# Designing a minibinder against a clostridial bS18 acetyltransferase

The target is [ribosomal protein bS18]-alanine N-acetyltransferase from Clostridia, an enzyme that acetylates the N-terminus of a small-subunit ribosomal protein. The site centres on an exposed strand edge and the loop that follows it, beside a hairpin turn bearing aromatic and acidic side chains. All structures and binding outcomes here come from computation, with none measured.

Target sequence: MSLEIYPMELSDFQKIEPILYEKFDDFWTPNIFKGELENQNSYYFVAKNDDFIVGFAGISLCFDEATVTNIVIHKENRNLGIGSQLLEKLIQIAKQKNCTSITLEVNEKNIAAIQLYKKFHFETVGLRKQYYNHTDNAIIMTKILPKQ

Starting minibinder, 89 residues: QPPLILTAKGGRSFELELDSPLAAIRLVEQPSENTFRLRVGDVSIELTFFDNGTYEYTATRESEDGTPYFLRVRAADGTVRTLPLERRR

Predicted starting complex, target first:
Amino acid sequence: MSLEIYPMELSDFQKIEPILYEKFDDFWTPNIFKGELENQNSYYFVAKNDDFIVGFAGISLCFDEATVTNIVIHKENRNLGIGSQLLEKLIQIAKQKNCTSITLEVNEKNIAAIQLYKKFHFETVGLRKQYYNHTDNAIIMTKILPKQ
Amino acid sequence: QPPLILTAKGGRSFELELDSPLAAIRLVEQPSENTFRLRVGDVSIELTFFDNGTYEYTATRESEDGTPYFLRVRAADGTVRTLPLERRR
């Protein structure tokens, strides 16, 4: 089946919002997402397999740097390269916007995500203590982007 | 407003800048040579710099729906890091 990536619209979020917690392990509300879509410095993309939404991701630009604000994959569609394709899109946009780096946060226990980010040359630069539910730390990883 | 300059062990300096003009960065205390407690608006931060160039921090924000802040930290060697200060997940 063919996976395609589109700019995300509010209607896309509305389709997955009822199952966001259960199927995507995500806690964003419609108000948070609407705010992100209305932010002229944020860019969001949705991954679709046919008409089925299988993931989404976004970045926010701050200074000359990009920060990944969310990257989530439907539980039943993980390990199919969807995360890689979304991340490639985010990196592409950061480069197009002349960002000098792209930074993300990842749960220290999410080994699969950490390995994916290392494959894309993200490096651990810091730690945010007890960020996830006051127990798990967030590893902060940054990829340096050469001047374009 | 001028950026906040932090001085750590060995005279290492770090220049802090906020992405918002509406709040200022204040140094509340320095519990150790490499650890700083900061306030940015309603966000309380404890930030530690390590000798290997990495860092560790906490950020506690009182507002549930506050606008995201990003704290830029520039080391004397030119290394720049961006620390998100936004809400818990």
């Amino acid at each position: 089946m063919s996976l395609e990536i589109y700019p995300m619209e509010l209607s896309d979020f509305q389709k997955i919002e009822p199952i966001l917690y259960e199927k995507f392990d995500d806690f964003w509300t419609p108000n948070i997402f609407k705010g992100e879509l209305e932010n002229q410095n944020s860019y969001y993309f949705v991954a679709k397999n046919d008409d089925f939404i299988v993931g989404f991701a976004g970045i926010s630009l701050c200074f000359d740097e990009a920060t990944v604000t969310n990257i989530v994959i439907h539980k039943e569609n993980r390990n199919l390269g969807i995360g890689s394709q979304l991340l490639e899109k985010l990196i592409q946009i950061a480069k197009q916007k002349n960002c000098t780096s792209i930074t993300l946060e990842v749960n220290e226990k999410n080994i699969a995500a950490i390995q994916l980010y290392k494959k894309f040359h993200f490096e651990t630069v810091g730690l945010r203590k007890q960020y996830y539910n006051h127990t798990d730390n967030a590893i902060i990883m940054t990829k340096i982007l050469p001047k374009q | 407003q001028p950026p906040l300059i932090l001085t750590a062990k060995g005279g290492r300096s770090f220049e802090l800048e906020l992405d918002s003009p509406l709040a200022a960065i204040r140094l509340v205390e320095q519990p150790s040579e490499n650890t700083f407690r900061l306030r940015v608006g309603d966000v309380s931060i404890e930030l530690t710099f390590f000798d290997n160039g990495t860092y560790e921090y906490t950020a506690t924000r009182e507002s549930e729906d506050g606008t995201p802040y990003f704290l830029r930290v520039r080391a004397a060697d030119g290394t720049v890091r961006t620390l998100p200060l936004e809400r818990r997940r």

At the outset, binder Tyr55 and Tyr57 pair through their backbones with the target's Val125 to Lys129 segment. Binder Glu17, Asp19, Phe70 and Arg72 meet the target hairpin around Cys62 and Phe63, and the binder's C-terminal tail reaches target Arg128 and Tyr131. Each design is built from, and compared with, the best so far, called the working design.

## The paired strand and its flanks

If E17L and R81E are made, the binder is predicted to bind the target far worse. In the working design, binder Glu17 rests against target Phe63 and binder Arg81 against target Val125. The variant has no reliable docked position, so its contacts cannot be read. Leucine would seem a reasonable partner for a ring, but the charge reversal at 81 puts an acid near target Glu65, a possible liability. Neither substitution is kept.

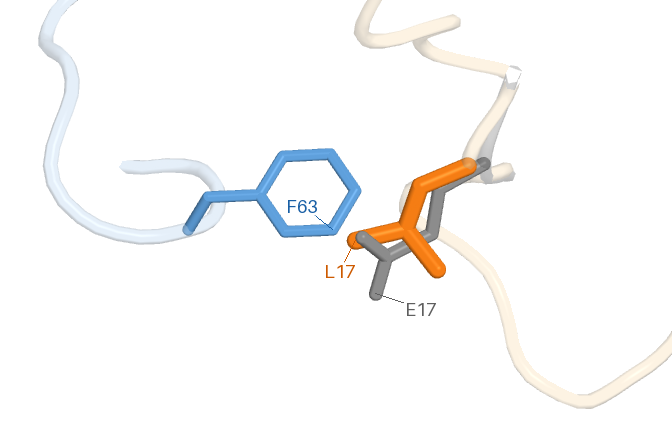
E17L beside target Phe63, with the old side chain in gray, the new one in orange and target residues in blue. Throughout, dashed lines are the polar contacts of just the one model drawn; some don't hold up in repeat predictions, and the text doesn't count them.

Predicted binding after E56W and E86Y is sharply reduced. Binder Glu56, in the paired strand, lies against target Leu127 and Lys129, while the backbone of binder Glu86 hydrogen-bonds to target Arg128. With the aromatics in place, the model finds no convincing complex. Added bulk or the loss of acids near basic target residues could be responsible.

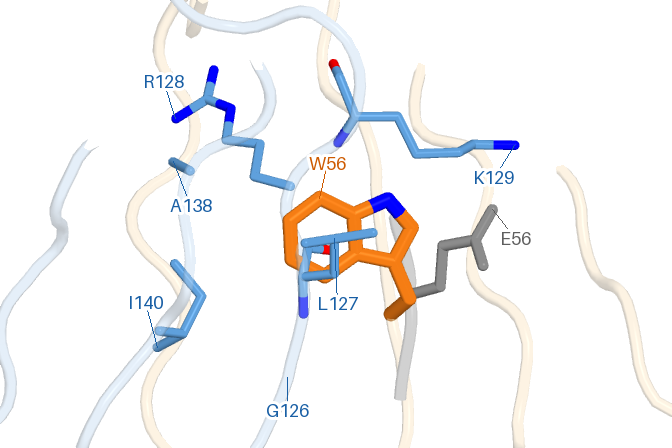
E56W with target Gly126 to Lys129, Ala138 and Ile140.

For E56D with R87W, predicted affinity shows a steep decline from the working design. Binder Arg87 only grazes target Tyr131, so it has little direct contact to lose, yet the variant's placement is uncertain. Aspartate keeps the charge at 56 while shortening the side chain. Reach may therefore matter there, unless the tryptophan in the tail is the cause.

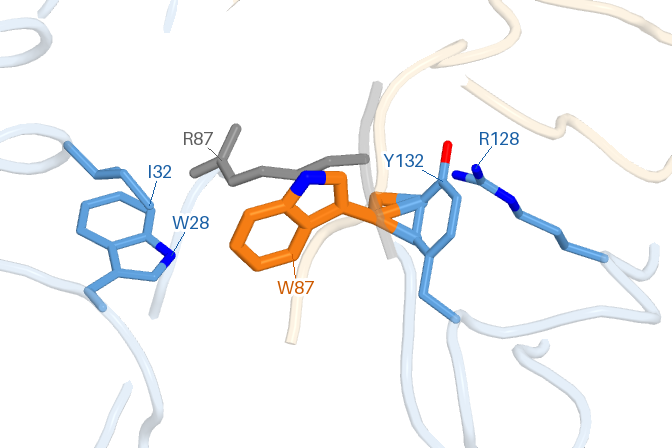
R87W with target Trp28, Ile32, Arg128 and Tyr132.

The design with E56L and R88K is modelled as a much looser binder. Again no dependable arrangement emerges. Lysine is a mild replacement for binder Arg88, which only brushes target Tyr131 and His134, so suspicion falls on position 56. Leucine could suit target Leu127 but offers no charge to Lys129.

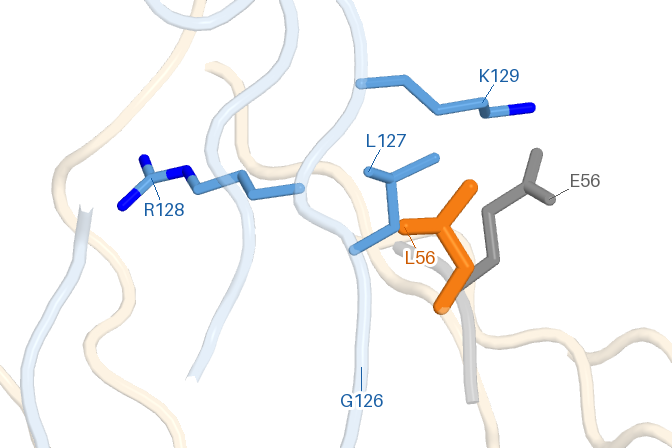
E56L with target Gly126, Leu127, Arg128 and Lys129.

If L18H and R88I are made, the binder is expected to bind about equally well. Binder Leu18 has only a marginal contact with target Phe63, and histidine makes no steady one. Binder Ile88 settles against target Tyr131, a natural pairing of hydrocarbon and ring. Elsewhere, binder Tyr57 and Pro84 pick up target Ile140, while binder Phe70 trades target Thr67 for Phe63. These shifts bring no net benefit, and the working design stands.

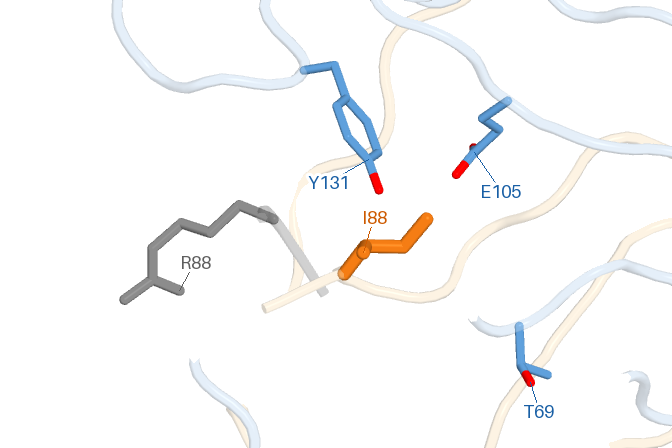
R88I with target Thr69, Glu105 and Tyr131.

After E17R and R81Q, predicted binding is reduced. Both positions give up their packing: binder Arg17 scarcely reaches target Phe63, and binder Gln81 only skims target Glu65 and Val125. Binder Arg88 gains contact with target Tyr131, evidently too little to compensate. The original side chains probably help by laying their hydrocarbon portions on the target, though their separate contributions are unknown.

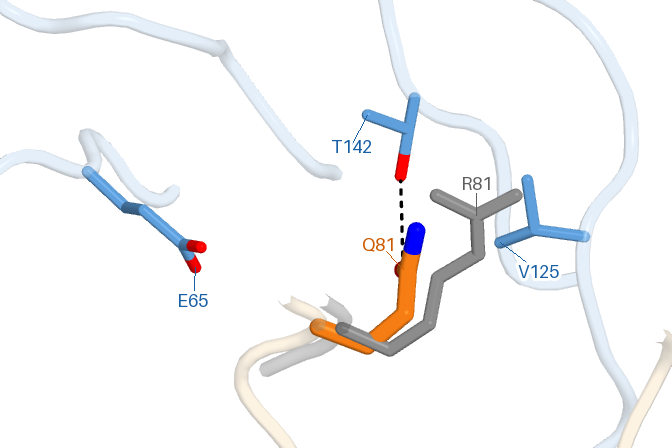
R81Q with target Glu65, Val125 and Thr142.

With Y55F and R87N, predicted affinity shows no real departure from the working design. Binder Phe55 preserves the backbone hydrogen bonds to target Val125 and Leu127 and the packing on Val125 and Gly126, and it adds Ile140. Binder Asn87 hydrogen-bonds to target Arg128, and binder Arg72 gains a salt bridge to target Glu65. The contacts do not explain why these additions leave the result level, and the pair is set aside.

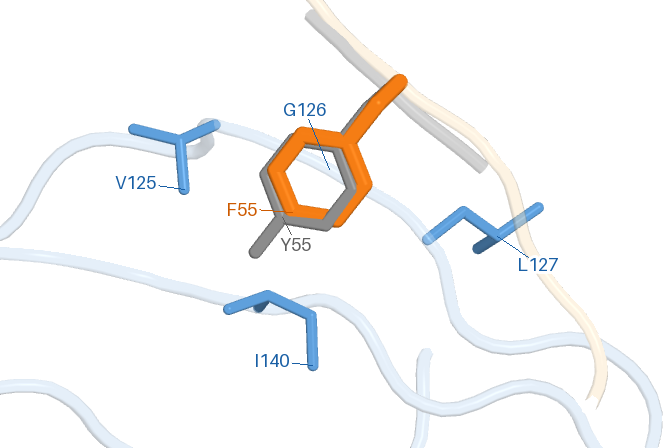
Y55F, made alongside R87N, with target Val125, Gly126, Leu127 and Ile140.

Combining Y55F with V80L gives a binder modelled as about as tight as the working design. Phe55 makes the same contacts as in the previous design. The larger Leu80 packs on target Glu65, which valine hardly reaches, and binder Tyr57 adds target Ile140. Neither substitution is adopted, but the two level results suggest that the hydroxyl at 55 is dispensable.

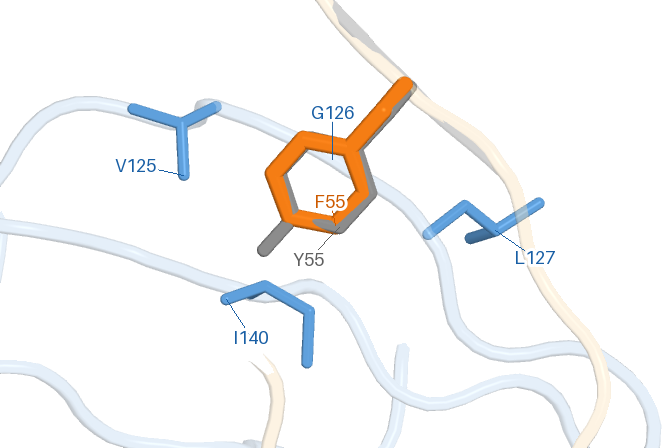
Y55F, made alongside V80L, with target Val125, Gly126, Leu127 and Ile140.

## Around target Arg128 and Lys129

If Y57R and P84Q are made, predicted binding is far worse. Binder Tyr57 normally bonds through its backbone to target Leu127 and Lys129 and packs on Leu127 and Arg128. Binder Pro84 sits on target Glu105, with its backbone bonded to Arg128. The variant cannot be placed with confidence. Replacing a ring with a positive charge beside Arg128 is a plausible cause, although glutamine at 84 may contribute.

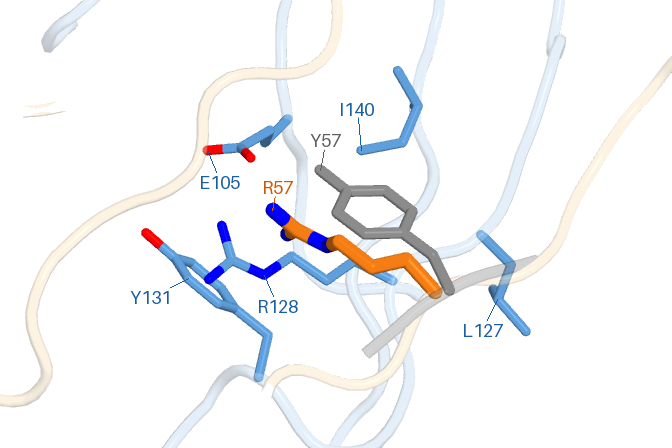
Y57R with target Glu105, Leu127, Arg128, Tyr131 and Ile140.

Binding after E56M and E86V is predicted to be reduced, and the docking is uncertain. Methionine is long and flexible enough to mimic glutamate's contact with target Leu127 and Lys129, but it lacks the charge. Branched valine may also constrain the binder backbone where it meets target Arg128. The two effects cannot be separated.

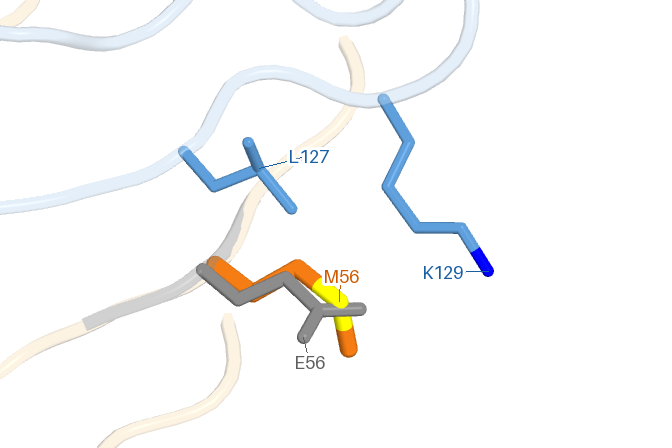
E56M with target Leu127 and Lys129.

For E56R with R72K, predicted affinity falls well below that of the working design. No trustworthy complex is available to inspect. Arginine at 56 would face the like charge of target Lys129. Binder Arg72 ordinarily packs on target Phe63 and forms a salt bridge with Asp64, a double role that lysine, lacking the flat guanidinium group, may fill less well.

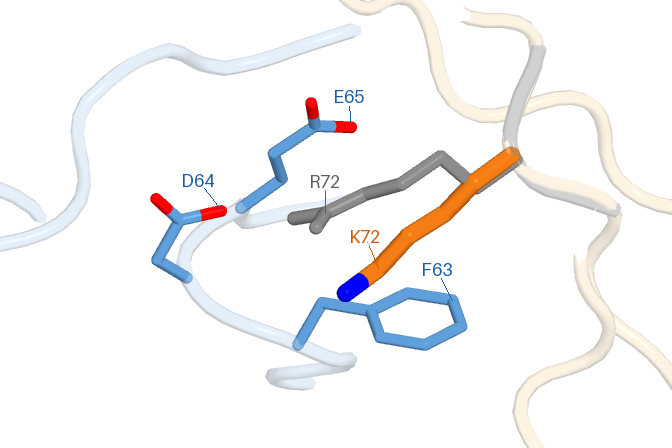
R72K with target Phe63, Asp64 and Glu65.

## The binder's tail and the target loop

The design with E56V and R89L is predicted to be a far looser binder. Its position on the target is unresolved. Binder Arg89 supplies a salt bridge to target Asp26, a hydrogen bond to Asn70 and packing on Tyr131, and a leucine side chain could replace only the packing. Valine also removes the acid and the reach at 56. Every replacement of Glu56 fares worse, which argues for glutamate, though each comes with a second substitution.

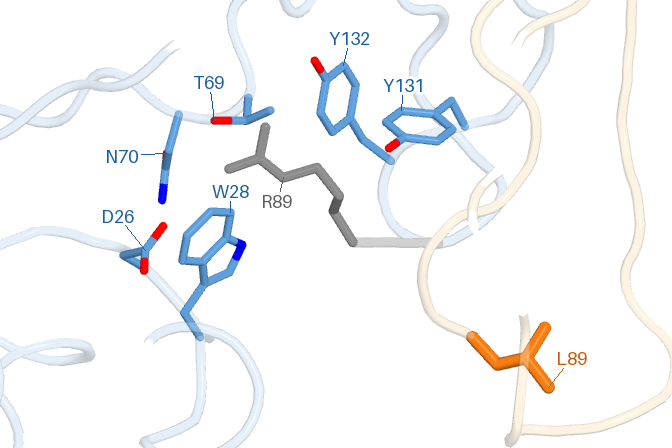
R89L with target Asp26, Trp28, Thr69, Asn70, Tyr131 and Tyr132.

If E86G and R88Q are made, the binder is predicted to bind better. Binder Gly86 keeps the backbone hydrogen bond to target Arg128, so that bond needs no acidic side chain. Binder Gln88 replaces arginine's glancing contacts with packing on target Tyr131 and a hydrogen bond to the backbone of Gln130. Binder Arg89 now pairs its backbone with target Tyr131 and Asn133 and packs on Tyr132.

Glycine's flexibility and glutamine's amide may together let the tail lie along the target loop. This also weakens the idea that losing the charge at 86 caused the earlier declines. Both substitutions enter the working design.

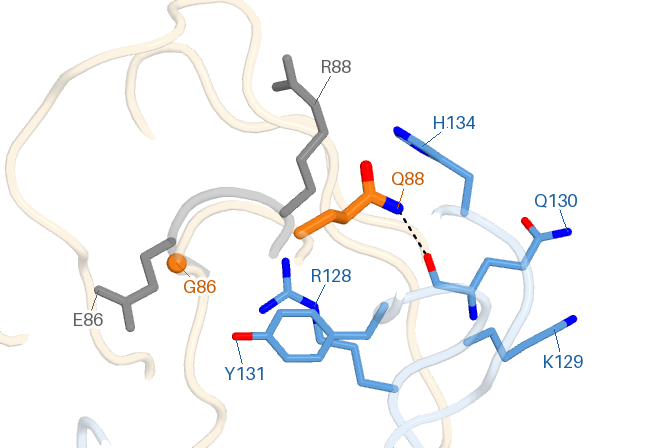
R88Q and E86G with target Arg128 to Tyr131 and His134.

## The target's sheet face and neighbouring helix

Predicted binding after P68R and T82I is improved. Binder Pro68, in a loop, hardly reaches Glu36 on a target helix, whereas arginine spans the gap and forms a salt bridge. At binder position 82, threonine's hydrogen bond to target Glu65 gives way to isoleucine packing on Cys62 and Glu65. Binder Arg87 also gains a backbone hydrogen bond to target Tyr131. The charge pair and the nonpolar cover could each help, and both substitutions are carried forward.

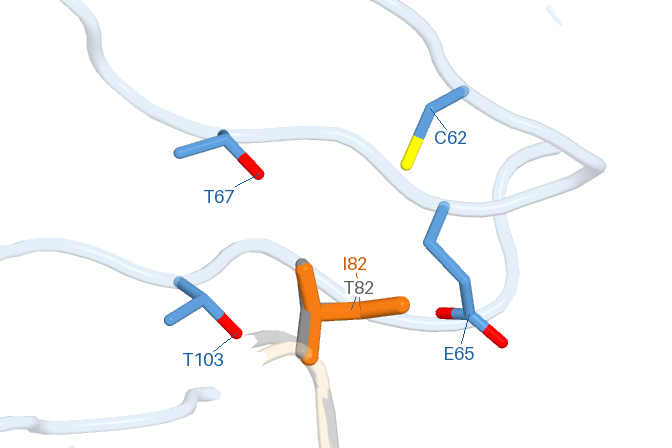
T82I with target Cys62, Glu65, Thr67 and Thr103.

With I82A and P84I, predicted affinity declines steeply from the new working design. Binder Ala82 loses the packing on target Cys62 and Glu65 and only grazes Thr67 and Thr103. Binder Ile84 retains the contacts with target Glu105 and Arg128 and adds Thr67. However, binder Ala59 and Gly86 lose their backbone bonds to Arg128, and binder Tyr57 no longer packs on target Leu127. Moving bulk from 82 to 84 appears to unsettle the neighbouring interface, and the pair is dropped.

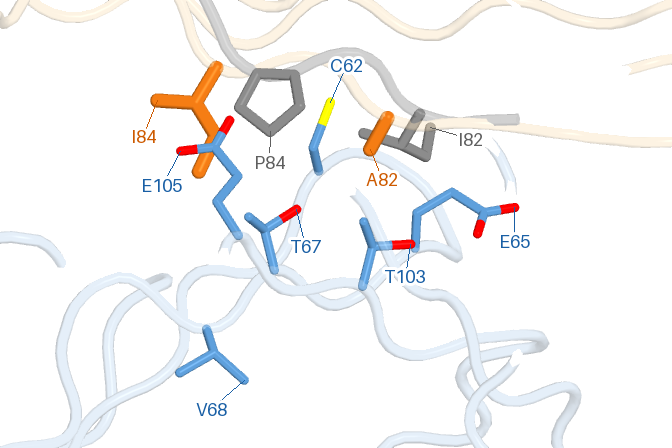
P84I and I82A with target Cys62, Glu65, Thr67, Val68, Thr103 and Glu105.

The design with Y55F and P84N is modelled as a tighter binder than the working design. Both new side chains keep their predecessors' partners: target Val125, Gly126, Leu127 and Ile140 for Phe55, and Glu105 and Arg128 for Asn84. Binder Val80 gains packing on target Glu65, binder Ile82 on Thr67, and binder Gln88 on His134. Hydrogen bonds from binder Arg87 to target Tyr131 and from binder Arg89 to target Thr69 are lost.

The gain may reflect a subtle reseating. The earlier level results with Y55F point toward Asn84, but the background has changed and neither substitution is tested alone. Both are kept.

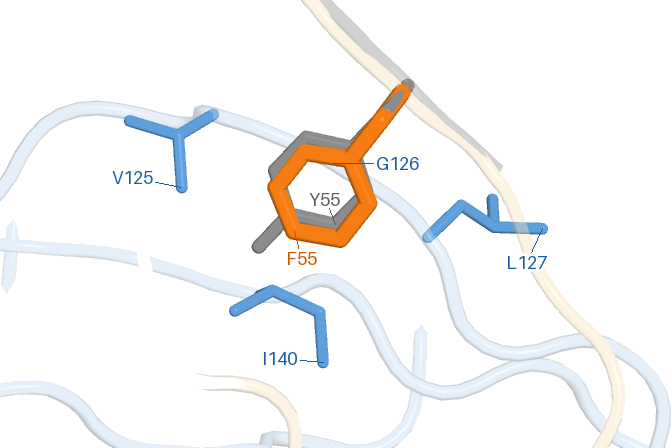
Y55F, made alongside P84N, with target Val125, Gly126, Leu127 and Ile140.

## What the target favors

The best design carries Y55F, P68R, T82I, P84N, E86G and R88Q. It is predicted to bind far better than the start, and its interface is modelled with confidence.

Final sequence: QPPLILTAKGGRSFELELDSPLAAIRLVEQPSENTFRLRVGDVSIELTFFDNGTFEYTATRESEDGTRYFLRVRAADGTVRILNLGRQR

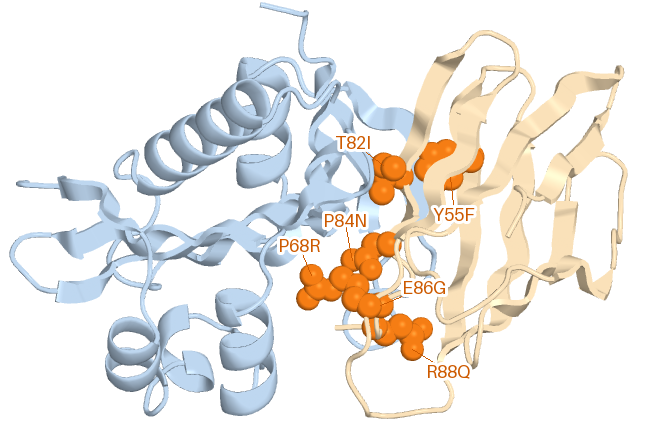
The final complex, with the target in pale blue, the binder in pale orange and side chains that differ from the start as orange spheres.

The predictions favor a binder strand paired with target Val125 to Lys129, with phenylalanine or tyrosine at binder position 55 and tyrosine at 57. Between them they favor Glu56, which in the final model packs on target Leu127 and forms a salt bridge with Lys129. Target Arg128 is held by the binder backbone at 59, 84 and 86. Asparagine at 84, glycine at 86 and glutamine at 88 suit a tail that follows the target loop.

Around this core, the favored design places binder Arg68, Arg72 and Arg89 against target Glu36, Asp64 and Asp26, respectively. It keeps binder Glu17 on target Phe63 and binder Arg81 on target Val125, and uses a substantial nonpolar side chain at 82 over target Glu65 and Thr67.

Because the substitutions come in pairs, the cautions are provisional. The predictions disfavor replacing Glu56, putting a positive charge at 57, giving up the arginines at 72, 81 or 89, and shrinking 82 while enlarging 84. Bulky aromatics at 86 or 87 also appear only in designs predicted to bind far worse.